# Nanobody substitutions against small ubiquitin-related modifier

The target was small ubiquitin-related modifier (SUMO): MGDDNAPKEKNNEPINLTVHGQDGSVIHFKIKRTTPFKKLMNAYCQRLGLTLSNVRFTCDGEHVQYEDTPESLDLHDNDTIEVFQTQTGGI

Starting nanobody, numbered sequentially along the chain: QLQLVESGGGLVQAGGSLRLSCTASGSLIGAGWFRQGPGKEREFVAYISLVGGSTAYADSVKGRFTISRDNAKNTLYLQMNSLKSEDTAVYYCAADDADRPDVDLVWGKGTRVTVSS

Computed backbone of the complex, before any changes:
Amino acid sequence: MGDDNAPKEKNNEPINLTVHGQDGSVIHFKIKRTTPFKKLMNAYCQRLGLTLSNVRFTCDGEHVQYEDTPESLDLHDNDTIEVFQTQTGGI
Amino acid sequence: QLQLVESGGGLVQAGGSLRLSCTASGSLIGAGWFRQGPGKEREFVAYISLVGGSTAYADSVKGRFTISRDNAKNTLYLQMNSLKSEDTAVYYCAADDADRPDVDLVWGKGTRVTVSS
Repeated sequence: MGDDNAPKEKNNEPINLTVHGQDGSVIHFKIKRTTPFKKLMNAYCQRLGLTLSNVRFTCDGEHVQYEDTPESLDLHDNDTIEVFQTQTGGI
Repeated sequence: QLQLVESGGGLVQAGGSLRLSCTASGSLIGAGWFRQGPGKEREFVAYISLVGGSTAYADSVKGRFTISRDNAKNTLYLQMNSLKSEDTAVYYCAADDADRPDVDLVWGKGTRVTVSS
């Protein structure tokens, strides 16, 4: 019984993530596994002239939080994040 | 380390066409064009992902501008058709460096496009 309750190991090896927009855009990012997704979300919006409050990011249908990281979401190289327009009162 | 050099800017009549080029000194994972008009903030124009070749455009240029890439020359193009006076700006090439786990864009120096009526 090796690592049954050990804290997650830090791994700073970068991973590649693909971000898919509702308009068919596909943006590629290479980030560290410890990078907060706030940085990626801001970077995505910069590249497409978007406002962060008007979009929502999901991974496997779950909302991505600012403080999430590839490590905290257990993401793997070439995993996909989805982006779509949000409306007040809906998800 | 990664360097971007734009070219192809100039003076053109409204309704005319111009092609901008951006040559990169290193490996990219994505690249795009941004522009800054007189007294305005820099704005997104077009972006291309080098994974799959997906493209995106600002609404103001859709149907008129086409972004493309020549992998052999490590060169990004912006074909601008049906130019309007509001397209007058300094156009900047920007890219995502494939060799850095970093979300910051690398920027070129810009090339000036002036559209006369």

Every structure here was computed, and every binding outcome was inferred from those structures rather than measured.

## S54N/R100Q

Nanobody Ser54 lay against target Val26 and hydrogen-bonded to its backbone, while nanobody Arg100 only grazed target Lys30. Replacing them with Asn and Gln gave a large predicted loss. The mutant could not be placed reliably on SUMO, so its contacts offered no explanation.

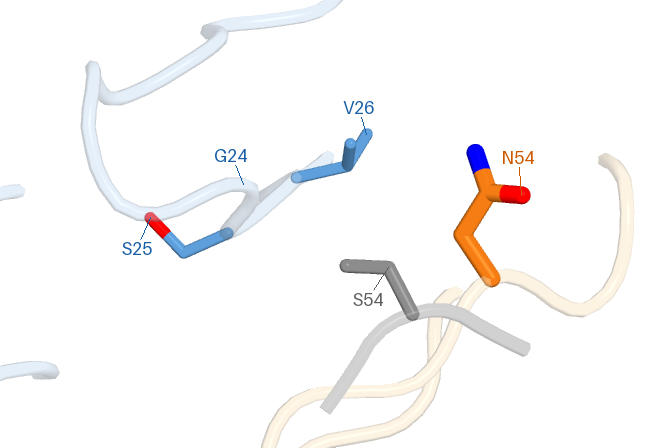
S54N near target Gly24, Ser25 and Val26, with the old side chain gray, the new one orange and target residues blue. In every panel, a dashed line is a polar contact in that particular model; the discussion ignores those that don't recur across predictions.

## I29T/S54N

Here S54N was paired with Thr in place of Ile29, which had rested against target His28 and Phe29. The mutant came out behind the start in the prediction. Thr29 only brushed target His28, and nanobody Pro101 lost target Ile31. Asn54 still touched target Val26 but lacked the backbone hydrogen bond, a plausible cost.

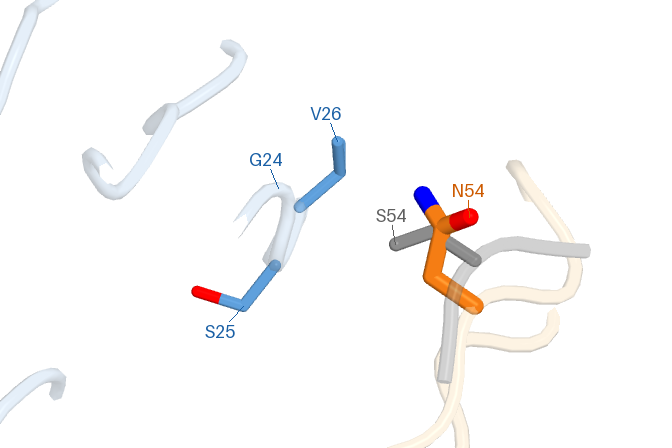
S54N beside target Gly24, Ser25 and Val26.

## I29T

Ile29, the neighbor of target His28 and Phe29, was next changed alone. This was predicted to improve binding, and the mutant became the template for further substitutions. Thr29 kept only the His28 contact, while nanobody Pro101 traded target Ile31 and Lys32 for Lys30. These shifts did not clearly explain the gain, but the comparison implicated S54N in the preceding loss.

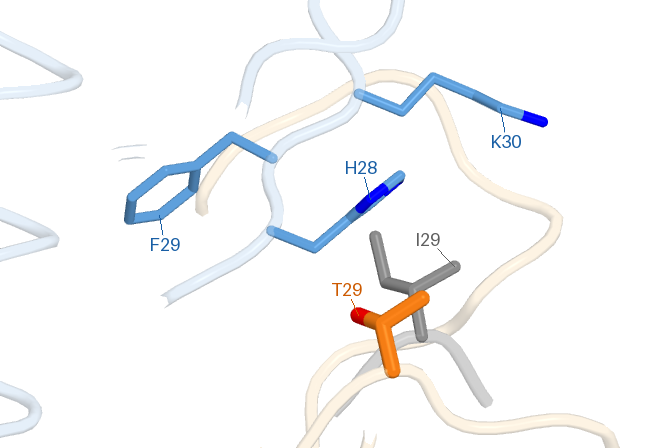
I29T with target His28, Phe29 and Lys30.

## D104F

Nanobody Asp104, in marginal contact with target Arg47, became Phe. The substitution was predicted to be severely damaging, and no dependable binding arrangement emerged. Losing a negative charge near that arginine, or disturbing the nanobody loop with a bulky ring, may have been responsible.

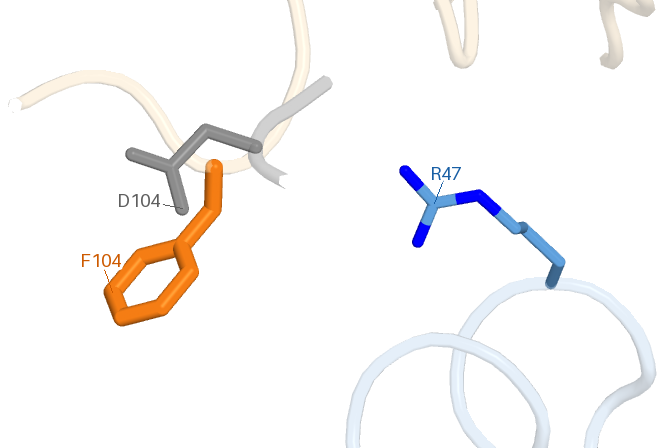
D104F laid onto the earlier design's pose, beside target Arg47.

## S49D/P101S

In the template, Ser49 hydrogen-bonded to the backbone of target Val26, and Pro101 sat against target Pro14 and Lys30. Changing them to Asp and Ser produced a predicted gain, and both substitutions were carried forward.

Asp49 contacted target Ile27 and His28, hydrogen-bonding to both the backbone and side chain of the histidine. Ser101 kept the proline's partners and added target Ile31. Elsewhere, nanobody Thr29 and Asp96 lost their packing against target His28 and Arg47, respectively, and nanobody Asp102 lost its backbone bond to target Lys30. The carboxylate's hydrogen bonds probably helped offset this, although the pair did not separate the two effects.

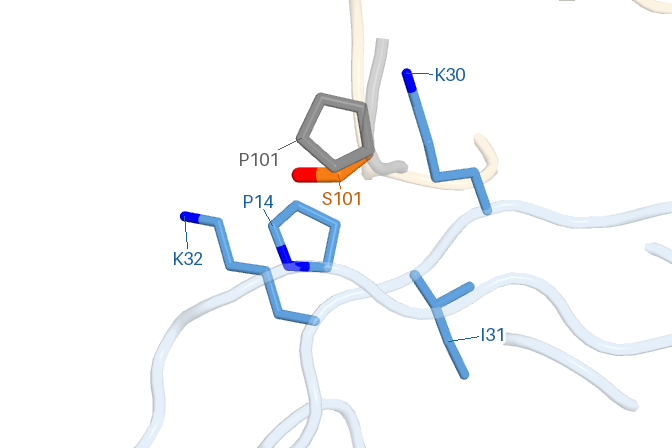
P101S among target Pro14, Lys30, Ile31 and Lys32.

## S54V/V103Y

Val replaced Ser54, a backbone partner of target Val26. Tyr replaced Val103, which nestled between target Phe29 on a strand and Lys39 and Ala43 on the helix. The pair came out far behind in the prediction.

Val54 touched target Ser25 and Val26 but had no hydroxyl for the hydrogen bond. Tyr103 added target Leu40 and a bond to the Lys30 backbone, yet nanobody Ser101 lost its packing. The larger ring may have displaced the loop, though either substitution could have hurt.

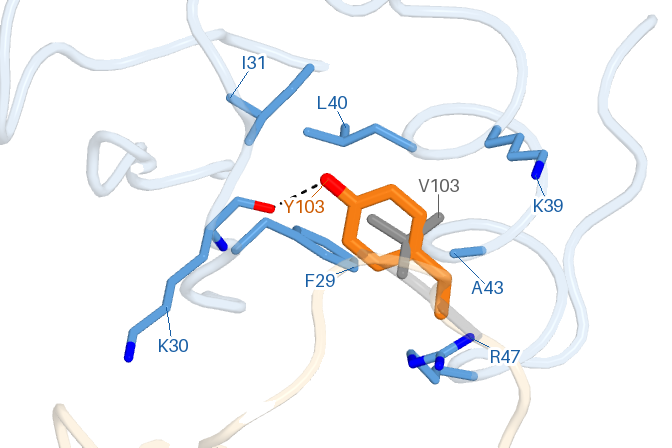
V103Y with target residues including Phe29, Lys30, Lys39, Leu40 and Ala43.

## D49Y

Nanobody Asp49, which touched target Ile27 and hydrogen-bonded to His28, was exchanged for Tyr. By the model, this mutant was much less likely to bind. Tyr49 leaned on the histidine without bonding to it, while nanobody Val51 and Ser101 lost target His28 and Lys30, respectively. Aromatic bulk seemed a poor substitute for a compact hydrogen-bond acceptor.

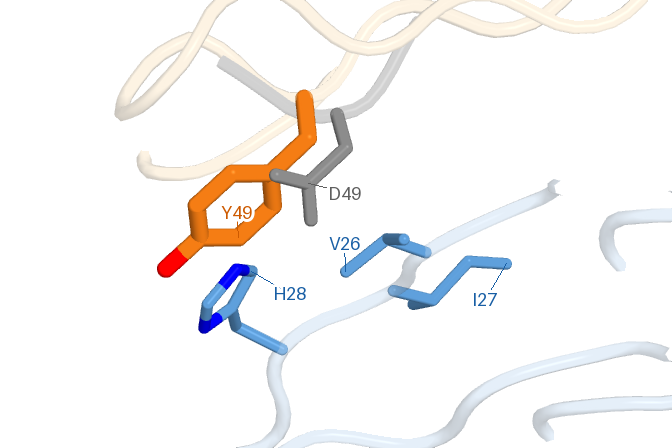
D49Y alongside target Val26, Ile27 and His28.

## S54M/D96Y

Met took the place of Ser54, bonded to the target Val26 backbone, and Tyr that of Asp96, which formed a salt bridge with target Arg47. Together they were predicted to impair binding heavily, leaving no trustworthy model of the complex. Neither new side chain could reproduce the old polar interaction, so both were suspects.

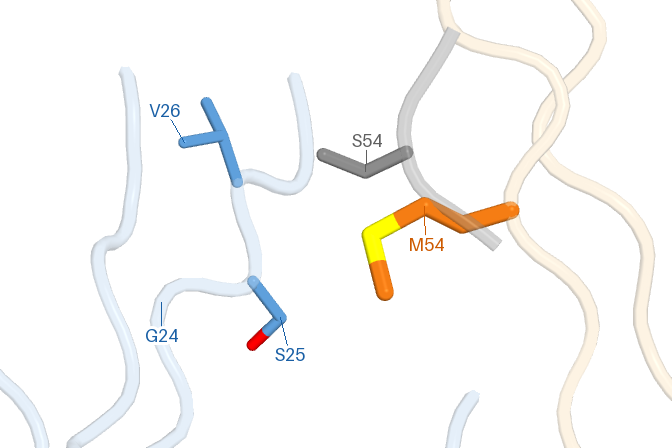
S54M near target Gly24, Ser25 and Val26.

## A98V

Nanobody Ala98, whose backbone hydrogen-bonded to target Lys30, was enlarged to Val. The result was a predicted loss. The bond survived, and the contacts did not reveal the cause.

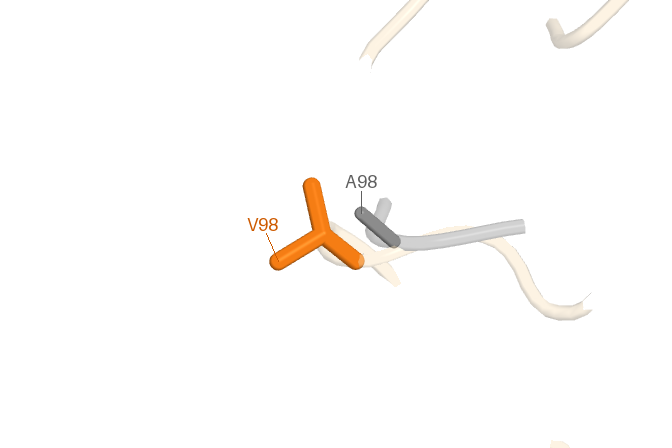
A98V, with no target residue close enough to be drawn.

## D49G/V51I

Nanobody Asp49 and Val51 both met target His28, the former through hydrogen bonds, and became Gly and Ile. A large predicted loss followed. Gly49 made no consistent contact, Ile51 scarcely reached the histidine, and nanobody Ser101 lost target Ile31. Removing the carboxylate was the likelier cause, though this mutant alone could not show it.

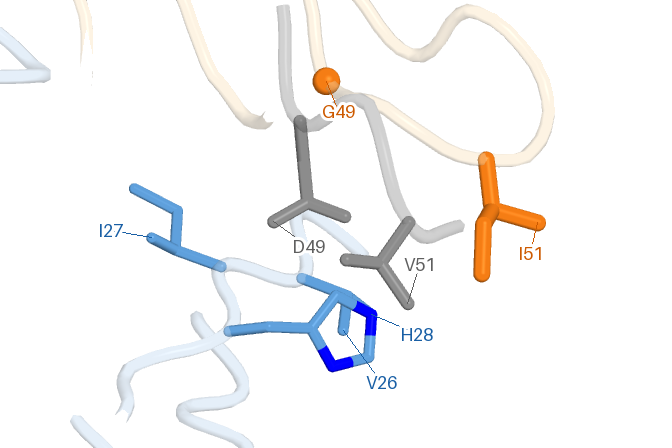
D49G/V51I with target Val26, Ile27 and His28.

## G52S

Nanobody Gly52, which just skimmed target His28, was changed to Ser. The mutant came out ahead in the prediction and became the template. Ser52 settled against target Val26 and hydrogen-bonded to its backbone. A small hydroxyl side chain apparently suited this exposed strand, adding a bond without crowding its neighbors.

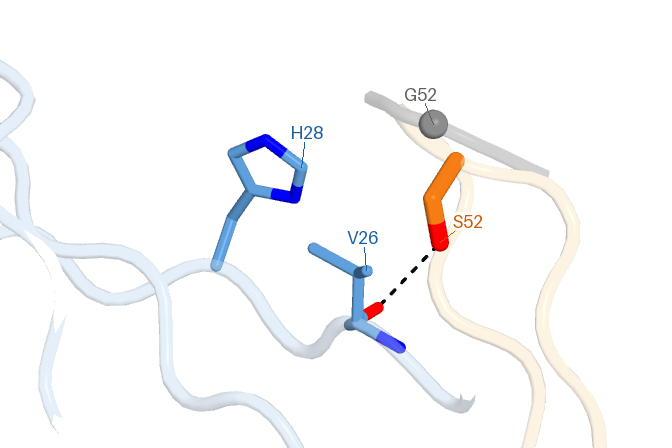
G52S beside target Val26 and His28.

## Y47N

Nanobody Tyr47, spanning target Ile27 on the strand and Arg47 on the helix, was shortened to Asn. This was predicted to be highly damaging. Asn47 touched target Arg47 and Leu48 but not Ile27. Nanobody Val103 gained contact with target Phe29 while losing its backbone bond to target Arg47. Asn was probably too short to bridge strand and helix.

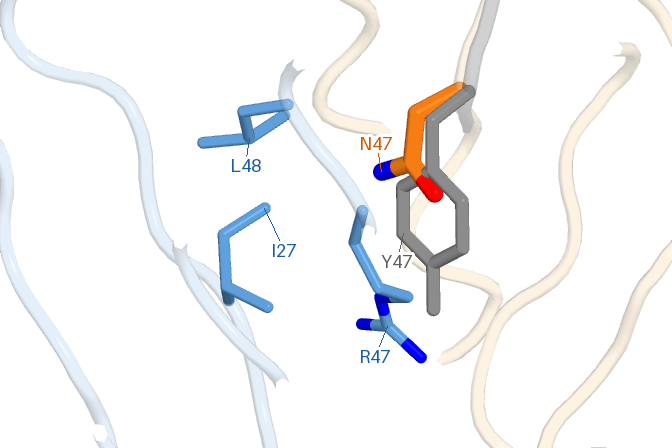
Y47N with target Ile27, Arg47 and Leu48.

## Y47F/S101N

Phe replaced Tyr47, the partner of target Ile27 and Arg47, and Asn replaced Ser101, which touched target Pro14, Lys30 and Ile31. The model rated this mutant less likely to bind. Phe47 retained only target Arg47, and Asn101 met target Pro14 and Lys32. Nanobody Val103 picked up target Phe29, but nanobody Ala98 lost its bond to target Lys30. The missing tyrosine hydroxyl, the larger residue at 101, or both may have mattered.

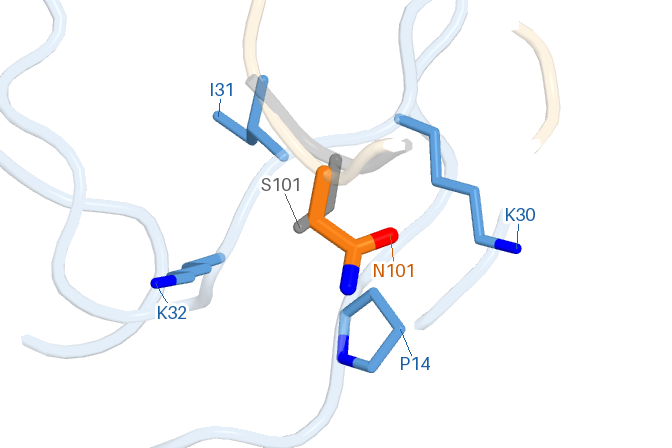
S101N near target Pro14, Lys30, Ile31 and Lys32.

## S101G

Nanobody Ser101, lying against target Pro14, Lys30 and Ile31, was trimmed to Gly. The substitution was predicted to impair binding. Gly101 made only glancing contact with that patch, although nanobody Thr29 regained target His28. Glycine likely offered too little surface and may have loosened the loop.

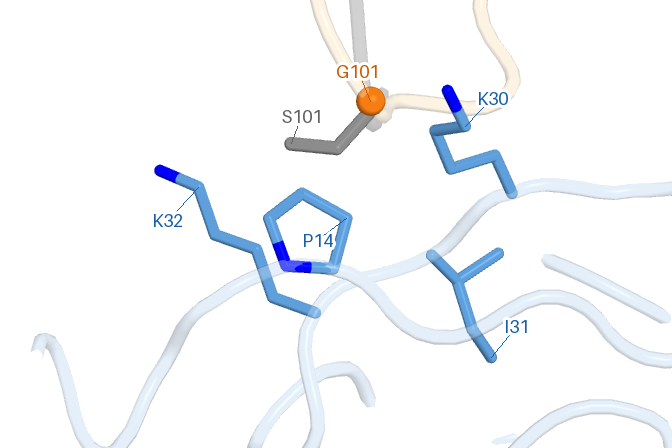
S101G with target Pro14, Lys30, Ile31 and Lys32.

## V51I

Nanobody Val51, in contact with target His28, was lengthened to Ile on its own. The change was predicted to be tolerated, with no clear difference, and the template kept Val. Ile51 preserved the contact, which pointed to D49G as the main problem in D49G/V51I.

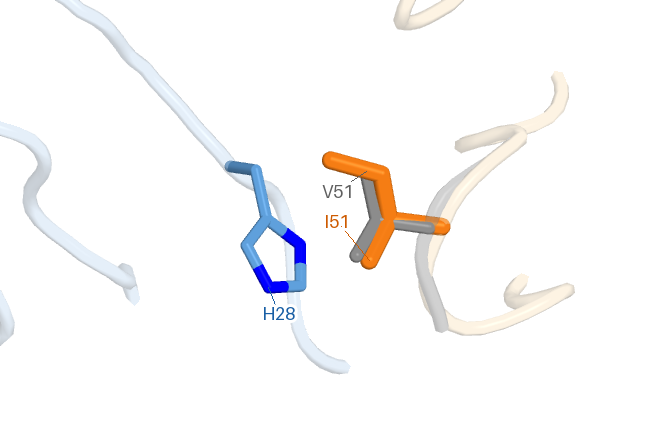
V51I next to target His28.

## S52Y

Tyr was substituted for nanobody Ser52, which hydrogen-bonded to the target Val26 backbone. The mutant fell behind in the prediction. Tyr52 touched target Thr18, Val26 and His28 and bonded to Thr18, but the backbone bond disappeared, as did the bond from nanobody Asp49 to the target His28 side chain. The added packing, including some from nanobody Thr29 and Ser54, apparently did not compensate.

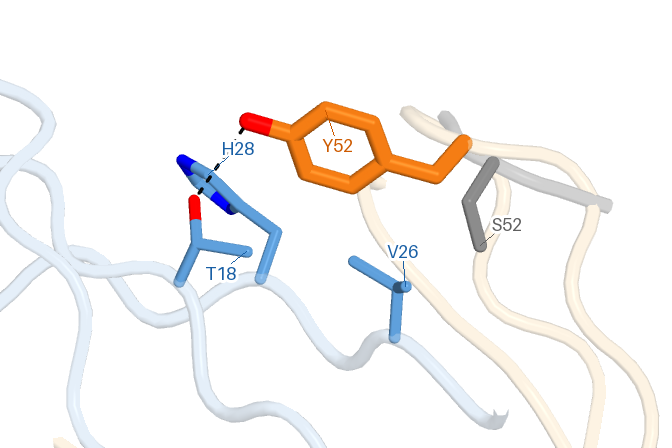
S52Y among target Thr18, Val26 and His28.

## D49S

Nanobody Asp49, engaged with target Ile27 and His28, was returned to Ser. The predicted loss was large. Ser49 hardly reached target Val26, and nanobody Ser52 and Ala98 lost their bonds to target Val26 and Lys30. Contacts recovered by nanobody Thr29, Asp102 and Val103 did not make up the difference, suggesting that Asp49 helped hold the surrounding interface in position.

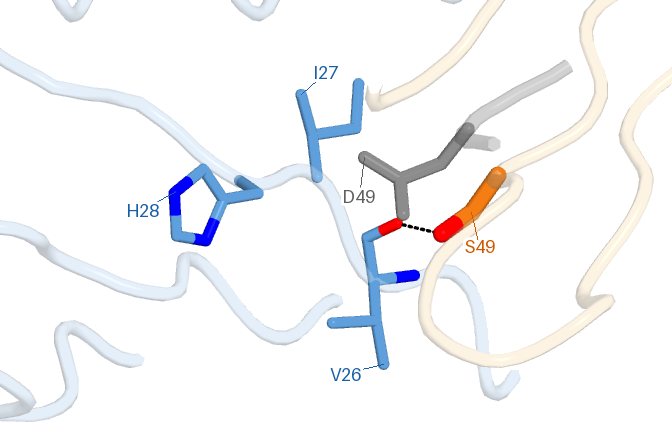
D49S beside target Val26, Ile27 and His28.

## What this target wants from a binder

The best design overall carried I29T/S49D/G52S/P101S. It came out far ahead of the start in the prediction, with a confidently modelled interface.

Final sequence: QLQLVESGGGLVQAGGSLRLSCTASGSLTGAGWFRQGPGKEREFVAYIDLVSGSTAYADSVKGRFTISRDNAKNTLYLQMNSLKSEDTAVYYCAADDADRSDVDLVWGKGTRVTVSS

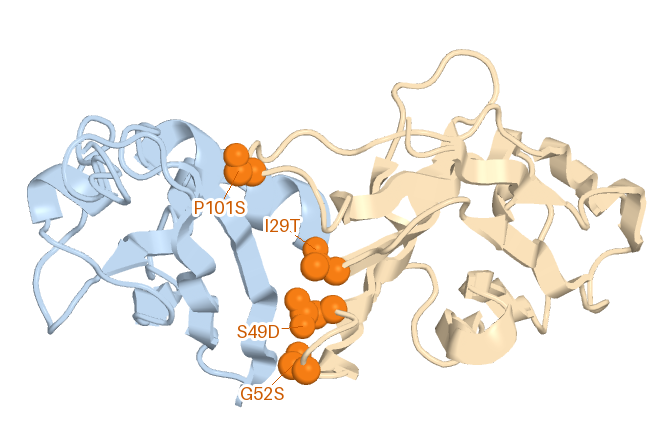
The final complex, with the target pale blue, the nanobody pale orange and side chains that differ from the start as orange spheres.

Along the target strand from Ser25 to His28, the predictions favored short, polar nanobody side chains: Asp49 bonding to target His28, and Ser52 and Ser54 to the target Val26 backbone. Nanobody position 51 accepted Val or Ile, and Thr was preferred to Ile at 29 without a lasting contact to explain it.

At the helix, the favored design surrounded target Arg47 with nanobody Phe44, Tyr47, Leu105 and the salt-bridging Asp96, with the tyrosine also reaching target Ile27. Nanobody Phe34 covered target Gln46, and the compact, hydrophobic Val103 met target Lys39 and Ala43. Of these, only position 47 was varied alone. In the nanobody's long loop, the predictions preferred Ala to Val at 98, Ser to Gly at 101 and Asp to Phe at 104.

The predictions argued against replacing Asp49, enlarging Ser52 or Ser54, or shortening Tyr47. Mutants with Tyr at 52 or 103 reached more target residues yet still fell behind, so extra contact seemed a poor trade for well-placed hydrogen bonds along the strand.